The target is thymidylate kinase from Candidatus Kinetoplastibacterium, an enzyme that phosphorylates thymidine monophosphate. The site combines a glycine-rich loop with neighbouring helices and loops that present both charged and hydrophobic side chains.

Target sequence: MIVPGKFITFDGIDGAGKSTQAYWLANFLKSKGIDLVLTREPGGTKLGENIRDLILNTDMFVETETLLLFAARFEHFKKIIEPSLLSGKWVICDRFIDSTYAYQGYGKKLDINLIRDLESWVNFSLQPDITFLFDISFEVMNLRFINNKDLDKFEKKDKLFFDNIRKGYIKRAEIDSKRIKIINAANSINEIQTEIINYINFDRTI

Starting binder, a 112-residue nanobody: EVQLVESGGGLVQAGGSLRLSCVASGINYLTDFMAWYRQPPGNERDWVATINRKRRKYADSVKGRFTVSRDNAKNTLYLQMNSLEPEDTATYYCWDADFQIWGQGTLVTVSS

Predicted structure:
Amino acid sequence: MIVPGKFITFDGIDGAGKSTQAYWLANFLKSKGIDLVLTREPGGTKLGENIRDLILNTDMFVETETLLLFAARFEHFKKIIEPSLLSGKWVICDRFIDSTYAYQGYGKKLDINLIRDLESWVNFSLQPDITFLFDISFEVMNLRFINNKDLDKFEKKDKLFFDNIRKGYIKRAEIDSKRIKIINAANSINEIQTEIINYINFDRTI
Amino acid sequence: EVQLVESGGGLVQAGGSLRLSCVASGINYLTDFMAWYRQPPGNERDWVATINRKRRKYADSVKGRFTVSRDNAKNTLYLQMNSLEPEDTATYYCWDADFQIWGQGTLVTVSS
């Protein structure tokens, strides 16, 4: 009987640096002999990548967007995540269900109960063992993305949207602090990497 | 390692068009939050355009002439540059906000 692999998700607002750390962790674990899959949502399957393109290129109601996200998520889980974990491979996934709560729920004001109902309906057999949530302020993110001379070009609604998503992520971490670990994305790369390793080692994931 | 590689630069007459490409390698997808910058000879690197999910923004100097887009199947970010002016002469860089990395740049020269 094969022990299922560890399911690790990375989440946070765009520009927080989570992809750097997910990529780094994947390579670090491979160097320790761990067989794993690095993947992302929406996407990870041919159908999921097509759904991602629809979401990114088509105006739609937030309900439609959320249904499409869950359709991509179900396909991704059944074709990639679940088989990998059950075969003993680890999965590192860049975004998962917490993203939908934060972006569609808190950011776009979709009724959280709808998202909870969809989560219950898909009823995934395996849940993330740990989620690294990258937290960053609007101001720090702006300095990383566009230099200081472009700060005045962001609209007030951009900041409000960012702040609502950030609050949504923090709310998720408050509800499930055993699974969701908040990472201060303003810390140095080495500090973040050390913190991630400590969480994994303390959970006896290696 | 994750790398961004720009291409499509070259010499073009004023009024002409070019399409720049930025390909991600070392990972098989683009992130949601990317940008184009340019550095005119002897000057600072200037912001040109941003794409963040559905949202596209442009510097005033290029608005209406330049279009940023992406093709996730080809793992490629594009910058379509129309009605080029000599002032558009620069090395153009793509940037990924989440990986915090730059490409190597591609030179665009617009002759009068």

All structures and binding effects described here are predicted by computation, and none has been measured. Residues are numbered sequentially along each chain, without an antibody numbering scheme. Each design makes one or more replacements in the best binder so far, the incumbent, and is compared with it.

## Design 1: F99L

F99L, in CDR3, scores below the starting binder. The binder's F99 rests against target S19 and T20, with a backbone hydrogen bond to T20. The leucine variant cannot be placed reliably, so a need for the larger ring is only an inference. F99 stays.

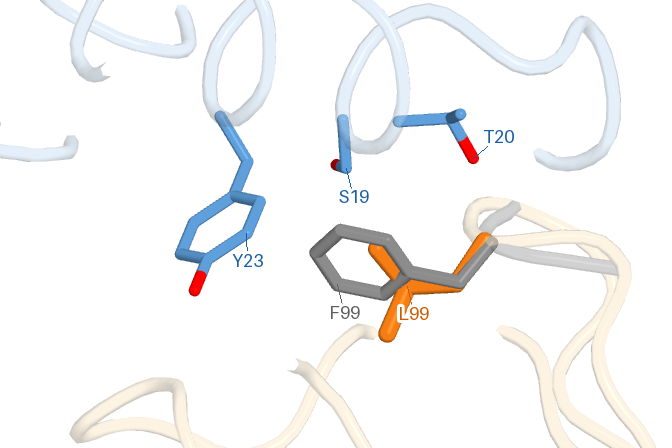
F99L is shown with the old side chain in gray, the new one in orange, and target S19, T20 and Y23 in blue. Only one of the repeated predictions is pictured each time, with dashes for its possible hydrogen bonds; the description keeps to bonds found in a majority of the models.

## Design 2: F99W

With F99W, computed binding is essentially unchanged. Tryptophan preserves the phenylalanine's contacts and also reaches target Y23, but binder D98 loses contacts with target S19, and binder Q100 leaves target R144. These gains and losses may cancel, and the starting binder remains the incumbent.

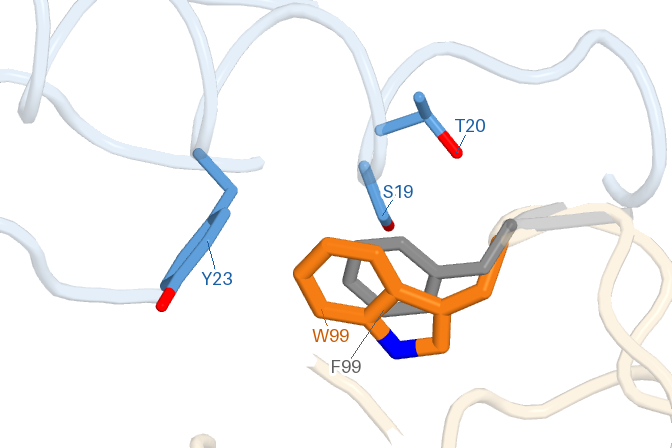
F99W is shown beside target S19, T20 and Y23.

## Design 3: L30R

The predicted effect of L30R, in CDR1, is negative. Binder L30 hydrogen-bonds to target R40 through its backbone, which arginine could in principle also do. Repulsion between the two arginines is plausible, but there is no dependable model of this complex to confirm it. The replacement is dropped.

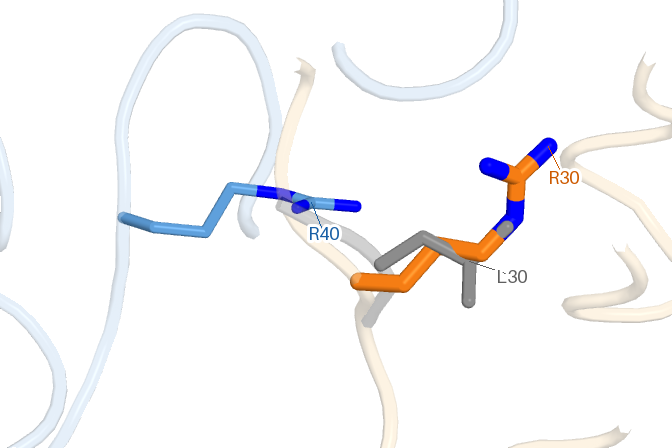
L30R is shown near target R40.

## Design 4: N52L

N52L, in CDR2, is expected to enhance affinity. The asparagine only grazes target D14, whereas leucine lies against D14 and the target's F154 and F162. A nonpolar side chain probably suits these aromatic rings better than an amide, which is costly to remove from water. This design becomes the incumbent.

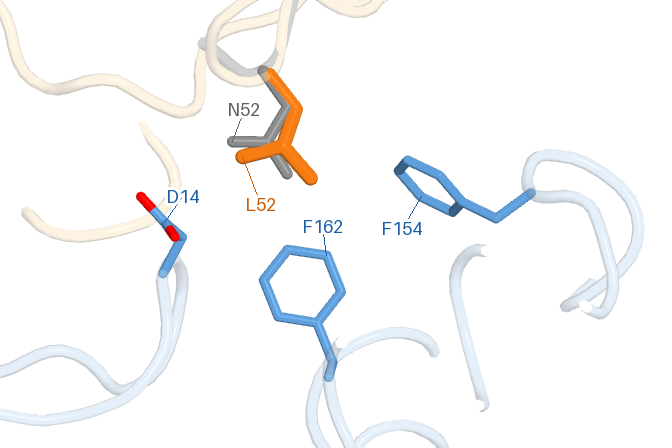
N52L is shown with target D14, F154 and F162.

## Design 5: F33Y

F33Y, in CDR1, scores about level with the incumbent. Binder F33 touches target D14, G15, M141, F145 and F154. Tyrosine adds a hydrogen bond to target N142 but gives up both aromatic neighbours, apparently an even trade. F33 is retained.

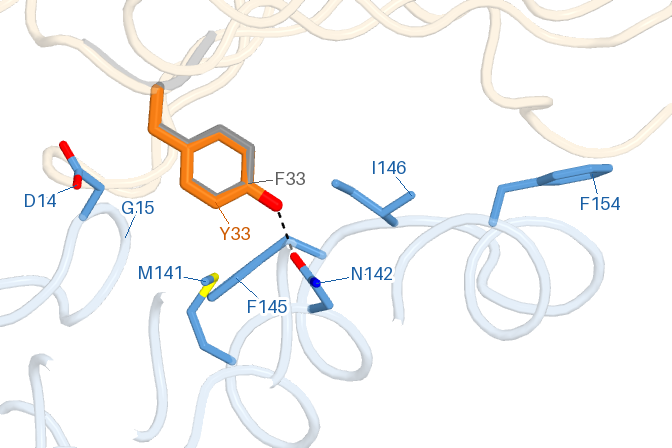
F33Y is shown among target residues including D14, M141, N142, F145 and F154.

## Design 6: I27V + D32G + D98Y

Computed binding goes down sharply with I27V + D32G + D98Y. In the incumbent's CDR1, I27 has little contact with the target, while D32 forms a salt bridge with target R52. In CDR3, D98 pairs with target K18 and hydrogen-bonds to the backbone of target G15, A16 and G17.

Such glycine-rich loops typically cradle phosphate, so a small anion should fit better than a bulky tyrosine. However, the variant has no trustworthy binding geometry, and the three effects cannot be separated. None of the replacements is kept.

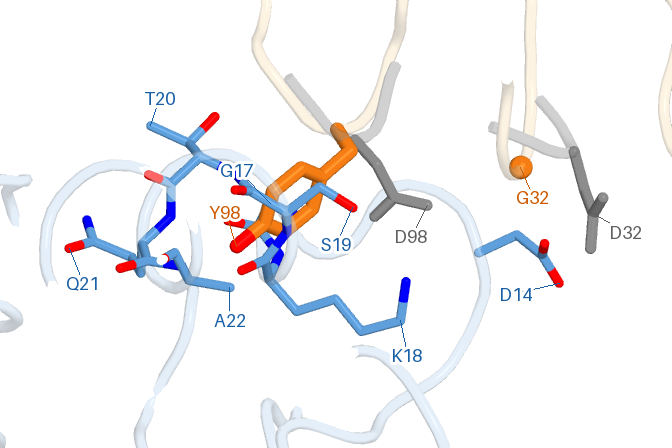
D98Y + D32G is overlaid on the earlier design's pose, near target D14, G17, K18, S19 and T20.

## Design 7: L52V + R53Y + F99L

L52V + R53Y + F99L is far inferior by the score. The shorter valine no longer reaches target F154 or F162. Binder R53, in CDR2, has a salt bridge to target D14 and leans on target Y103; tyrosine exchanges these for contact with target L56 and a hydrogen bond to target E65. Binder L99 loses packing against target T20. Each loss could contribute, and the incumbent stands.

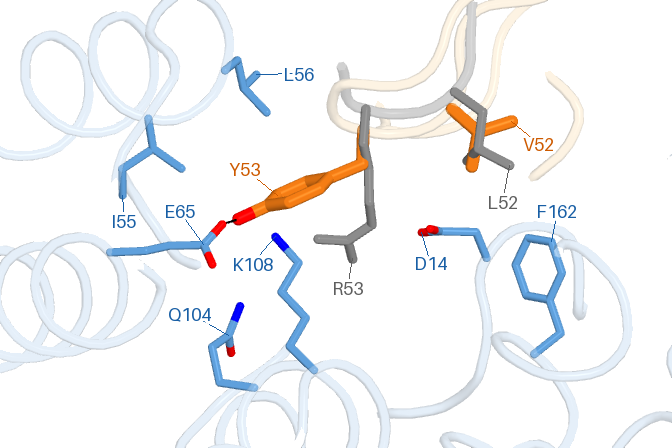
R53Y + L52V is shown with target D14, L56, E65, F162 and their neighbours.

## Design 8: Y29W

Y29W, in CDR1, scores above the incumbent. Tyrosine lies against target R40 and hydrogen-bonds to target D94. Tryptophan forfeits that bond but extends over the target strand at L38, T39 and R40, and this broader packing probably outweighs the loss. Among shifts elsewhere, binder Y37 and T50 gain contacts with target F145. Y29W is carried forward alongside N52L.

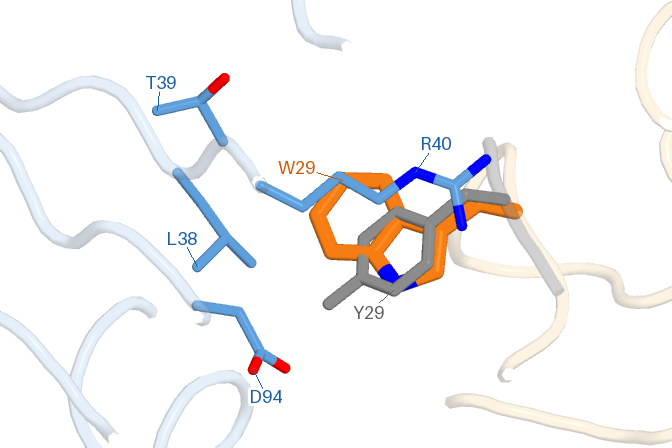
Y29W is shown with target L38, T39, R40 and D94.

## Design 9: I27F + T31P + D98E

For I27F + T31P + D98E, the predicted effect is strongly negative. Binder I27 loses its contact with target Y23, and neither new CDR1 residue engages the target consistently. Glutamate still hydrogen-bonds to the glycine-rich loop but lacks the salt bridge to target K18. Its extra length may fit poorly, or proline may distort CDR1. All three are discarded.

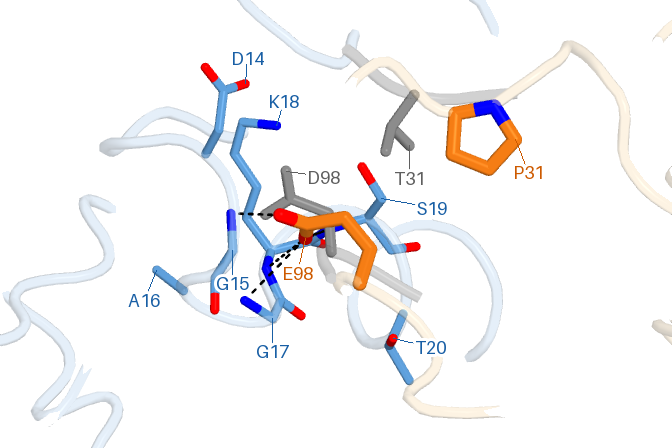
D98E + T31P is shown with the target segment from D14 to T20.

## Design 10: K54R

K54R, in CDR2, leaves predicted affinity about where it was. Both side chains touch target L56 and hydrogen-bond to the backbone of target I55. Arginine gains a salt bridge to target E65, but loses the bond to target T58 and approaches the target's positive K108, which may offset the gain. The incumbent is unchanged.

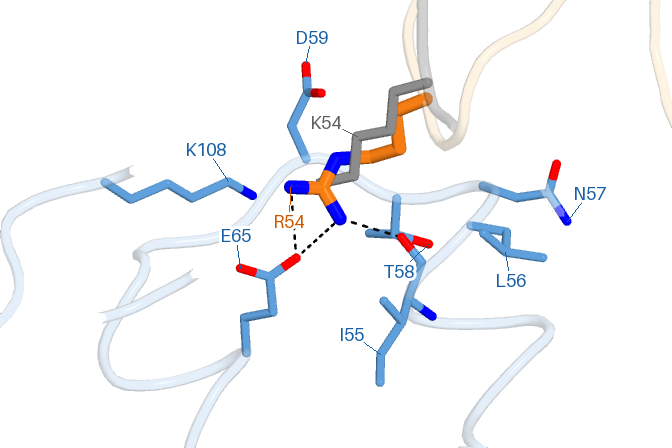
K54R is shown among target residues including I55, L56, T58, E65 and K108.

## Design 11: D32F + K54R + K57M

Computed binding goes up with D32F + K54R + K57M. At binder position 32, phenylalanine sacrifices the salt bridge to target R52, but removes a negative charge beside target D14 and packs against target D14, R52 and L56. Binder R54 again pairs with target E65. In CDR2, M57 settles against target F154, which the lysine only brushed.

Since K54R alone made little difference, the new hydrophobic contacts and the relief of repulsion are plausible causes, though no single replacement can be credited. All three enter the incumbent.

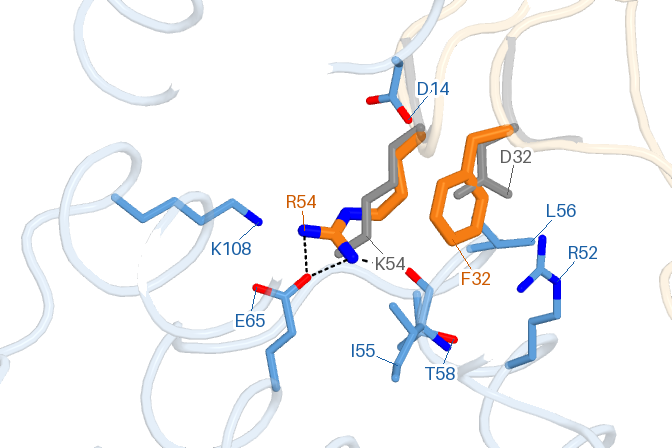
K54R + D32F is shown with target D14, R52, L56, E65 and nearby residues.

## Design 12: T31A + F33Y + F99N

T31A + F33Y + F99N scores far below the incumbent. Alanine loses the threonine's faint contacts, and binder Y33 packs only against target D14, leaving G15, M141 and F145. Binder N99 hardly reaches target S19 and T20. F33Y alone was tolerated earlier, so suspicion falls on losing the ring at position 99, although this design does not isolate it. The set is rejected.

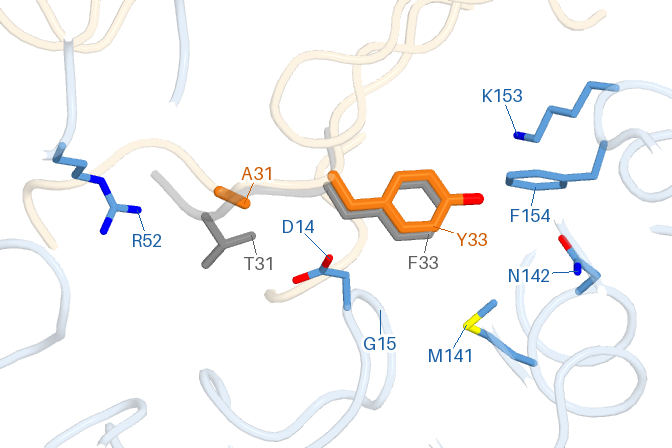
F33Y + T31A is shown with target residues including D14, G15, R52 and M141.

## Design 13: W29Y + R53Y + D98F

W29Y + R53Y + D98F is expected to reduce affinity greatly. It undoes the favourable tryptophan and removes the binder's salt-bridge partners for target D14 and K18. Any of these losses could matter, but no reliable arrangement of the complex emerges to distinguish them. The incumbent holds.

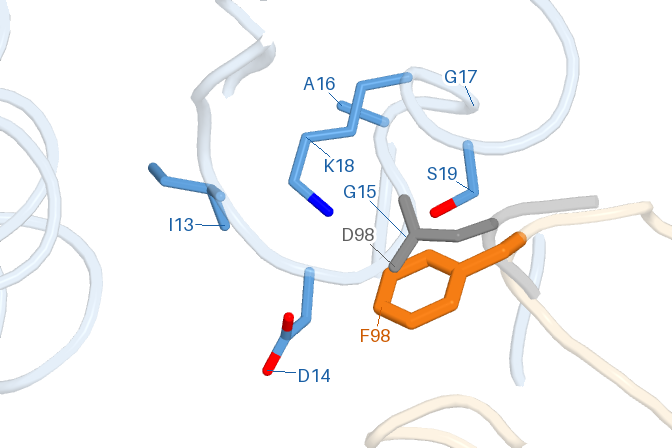
D98F is shown with target residues I13 through S19.

## Design 14: D98N

D98N is inferior by the score. Asparagine keeps the backbone bonds to target S19 and T20 and a bond to target G15, but loses those to A16 and G17 and the salt bridge to K18. Because the two side chains are nearly the same size, this suggests that the target loop prefers a carboxylate. D98 stays.

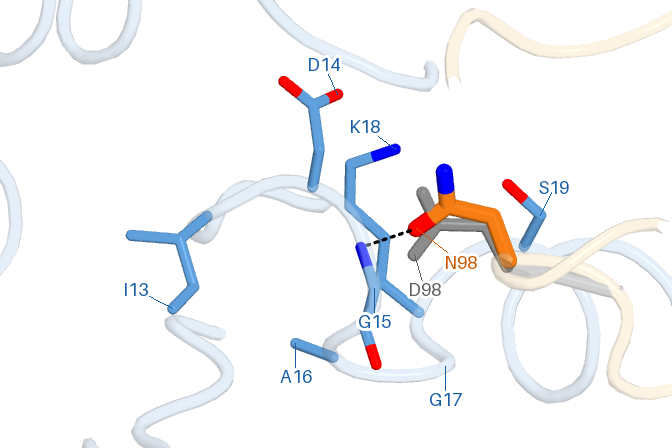
D98N is shown beside target G15, A16, G17, K18 and adjacent residues.

## Design 15: F33Y

On the present incumbent, F33Y again has no appreciable predicted effect. Tyrosine hydrogen-bonds to target N142 while losing packing against target G15 and F145. As before, the polar gain seems only to balance the lost contact, and F33 remains.

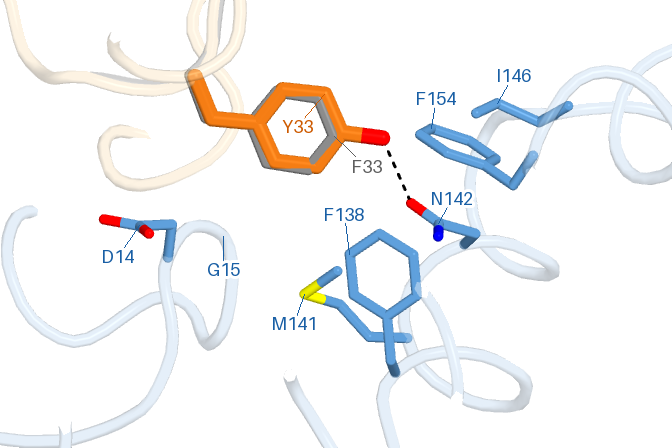
F33Y is shown near target D14, G15, F138, M141 and N142.

## Design 16: L30K

With L30K, computed binding goes down steeply. The backbone hydrogen bond at this position moves from target R40 to target R52, and binder N72 and Q100 lose bonds to target D53 and T20, respectively. Together with L30R, this suggests that positive charge is unwelcome near these target arginines, or that leucine helps to shape CDR1. L30 is kept.

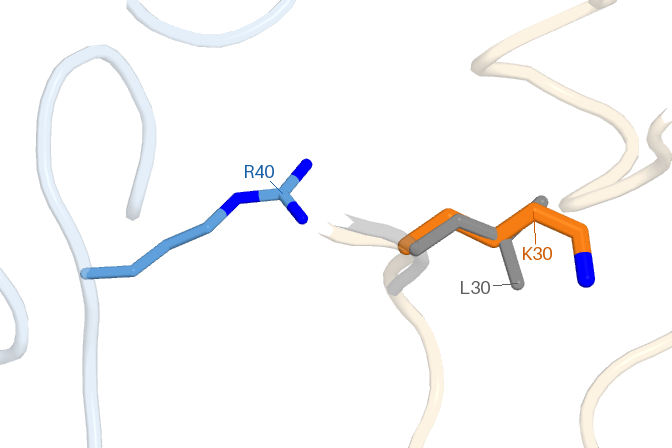
L30K is shown with target R40.

## Design 17: Y58D

Y58D, in CDR2, roughly ties with the incumbent. Neither side chain makes lasting contact with the target, which probably explains why so large a chemical change matters so little. It is not adopted.

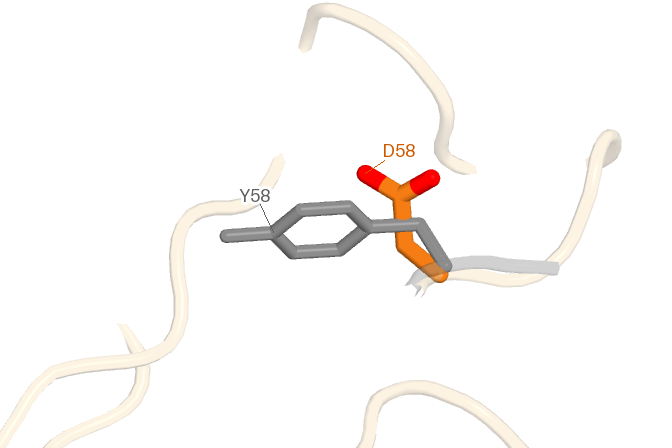
Y58D is shown with no target residue close enough to draw.

## Design 18: R53T

R53T is expected to reduce affinity. Threonine only skims target D14, I55 and L56, losing the arginine's salt bridge to D14 and its packing against target Y103. Those contacts appear to be worth the cost of placing an arginine near target R95, and R53 is retained.

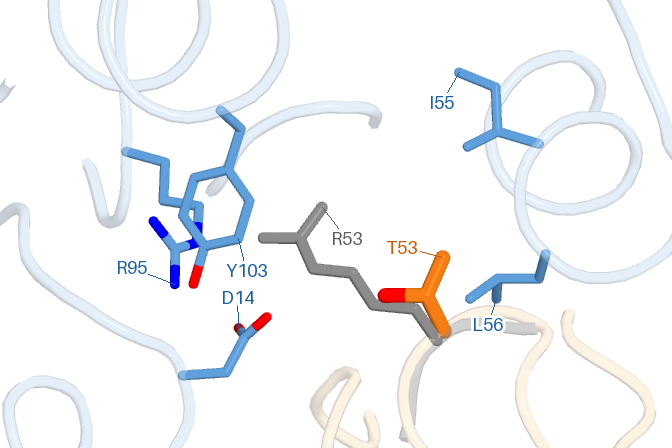
R53T is shown with target D14, I55, L56, R95 and Y103.

## What the predictions favour

The best binder overall is design 11, which carries Y29W + D32F + N52L + K54R + K57M. It scores far above the starting nanobody, and its interface is modelled with confidence.

Final sequence: EVQLVESGGGLVQAGGSLRLSCVASGINWLTFFMAWYRQPPGNERDWVATILRRRRMYADSVKGRFTVSRDNAKNTLYLQMNSLEPEDTATYYCWDADFQIWGQGTLVTVSS

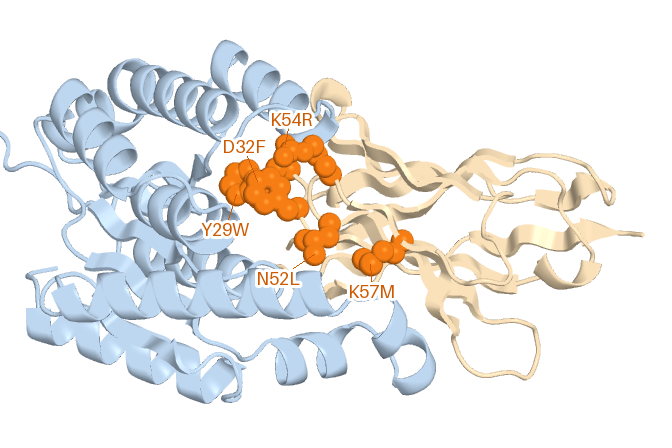
The whole final complex is shown with the target in pale blue, the binder in pale orange, and the side chains that differ from the start as orange spheres.

The predictions favour two charged anchors on the binder: an aspartate at position 98, which meets the target's glycine-rich loop and K18, and an arginine at 53, which reaches target D14 and Y103. Around them, every predicted gain comes with more hydrophobic packing. Tryptophan at binder position 29 covers target L38 to R40, and leucine at 52 meets target F162. Phenylalanine at 32, arginine at 54 and methionine at 57 are favoured as a group.

Aromatic rings suit binder positions 33 and 99, where phenylalanine does as well as tyrosine and tryptophan, respectively. An extra hydrogen bond or salt bridge seems to offer little when it displaces other contacts. The predictions argue against positive charge at binder position 30, smaller nonaromatic residues at 99, and giving up either the arginine at 53 or the short carboxylate at 98.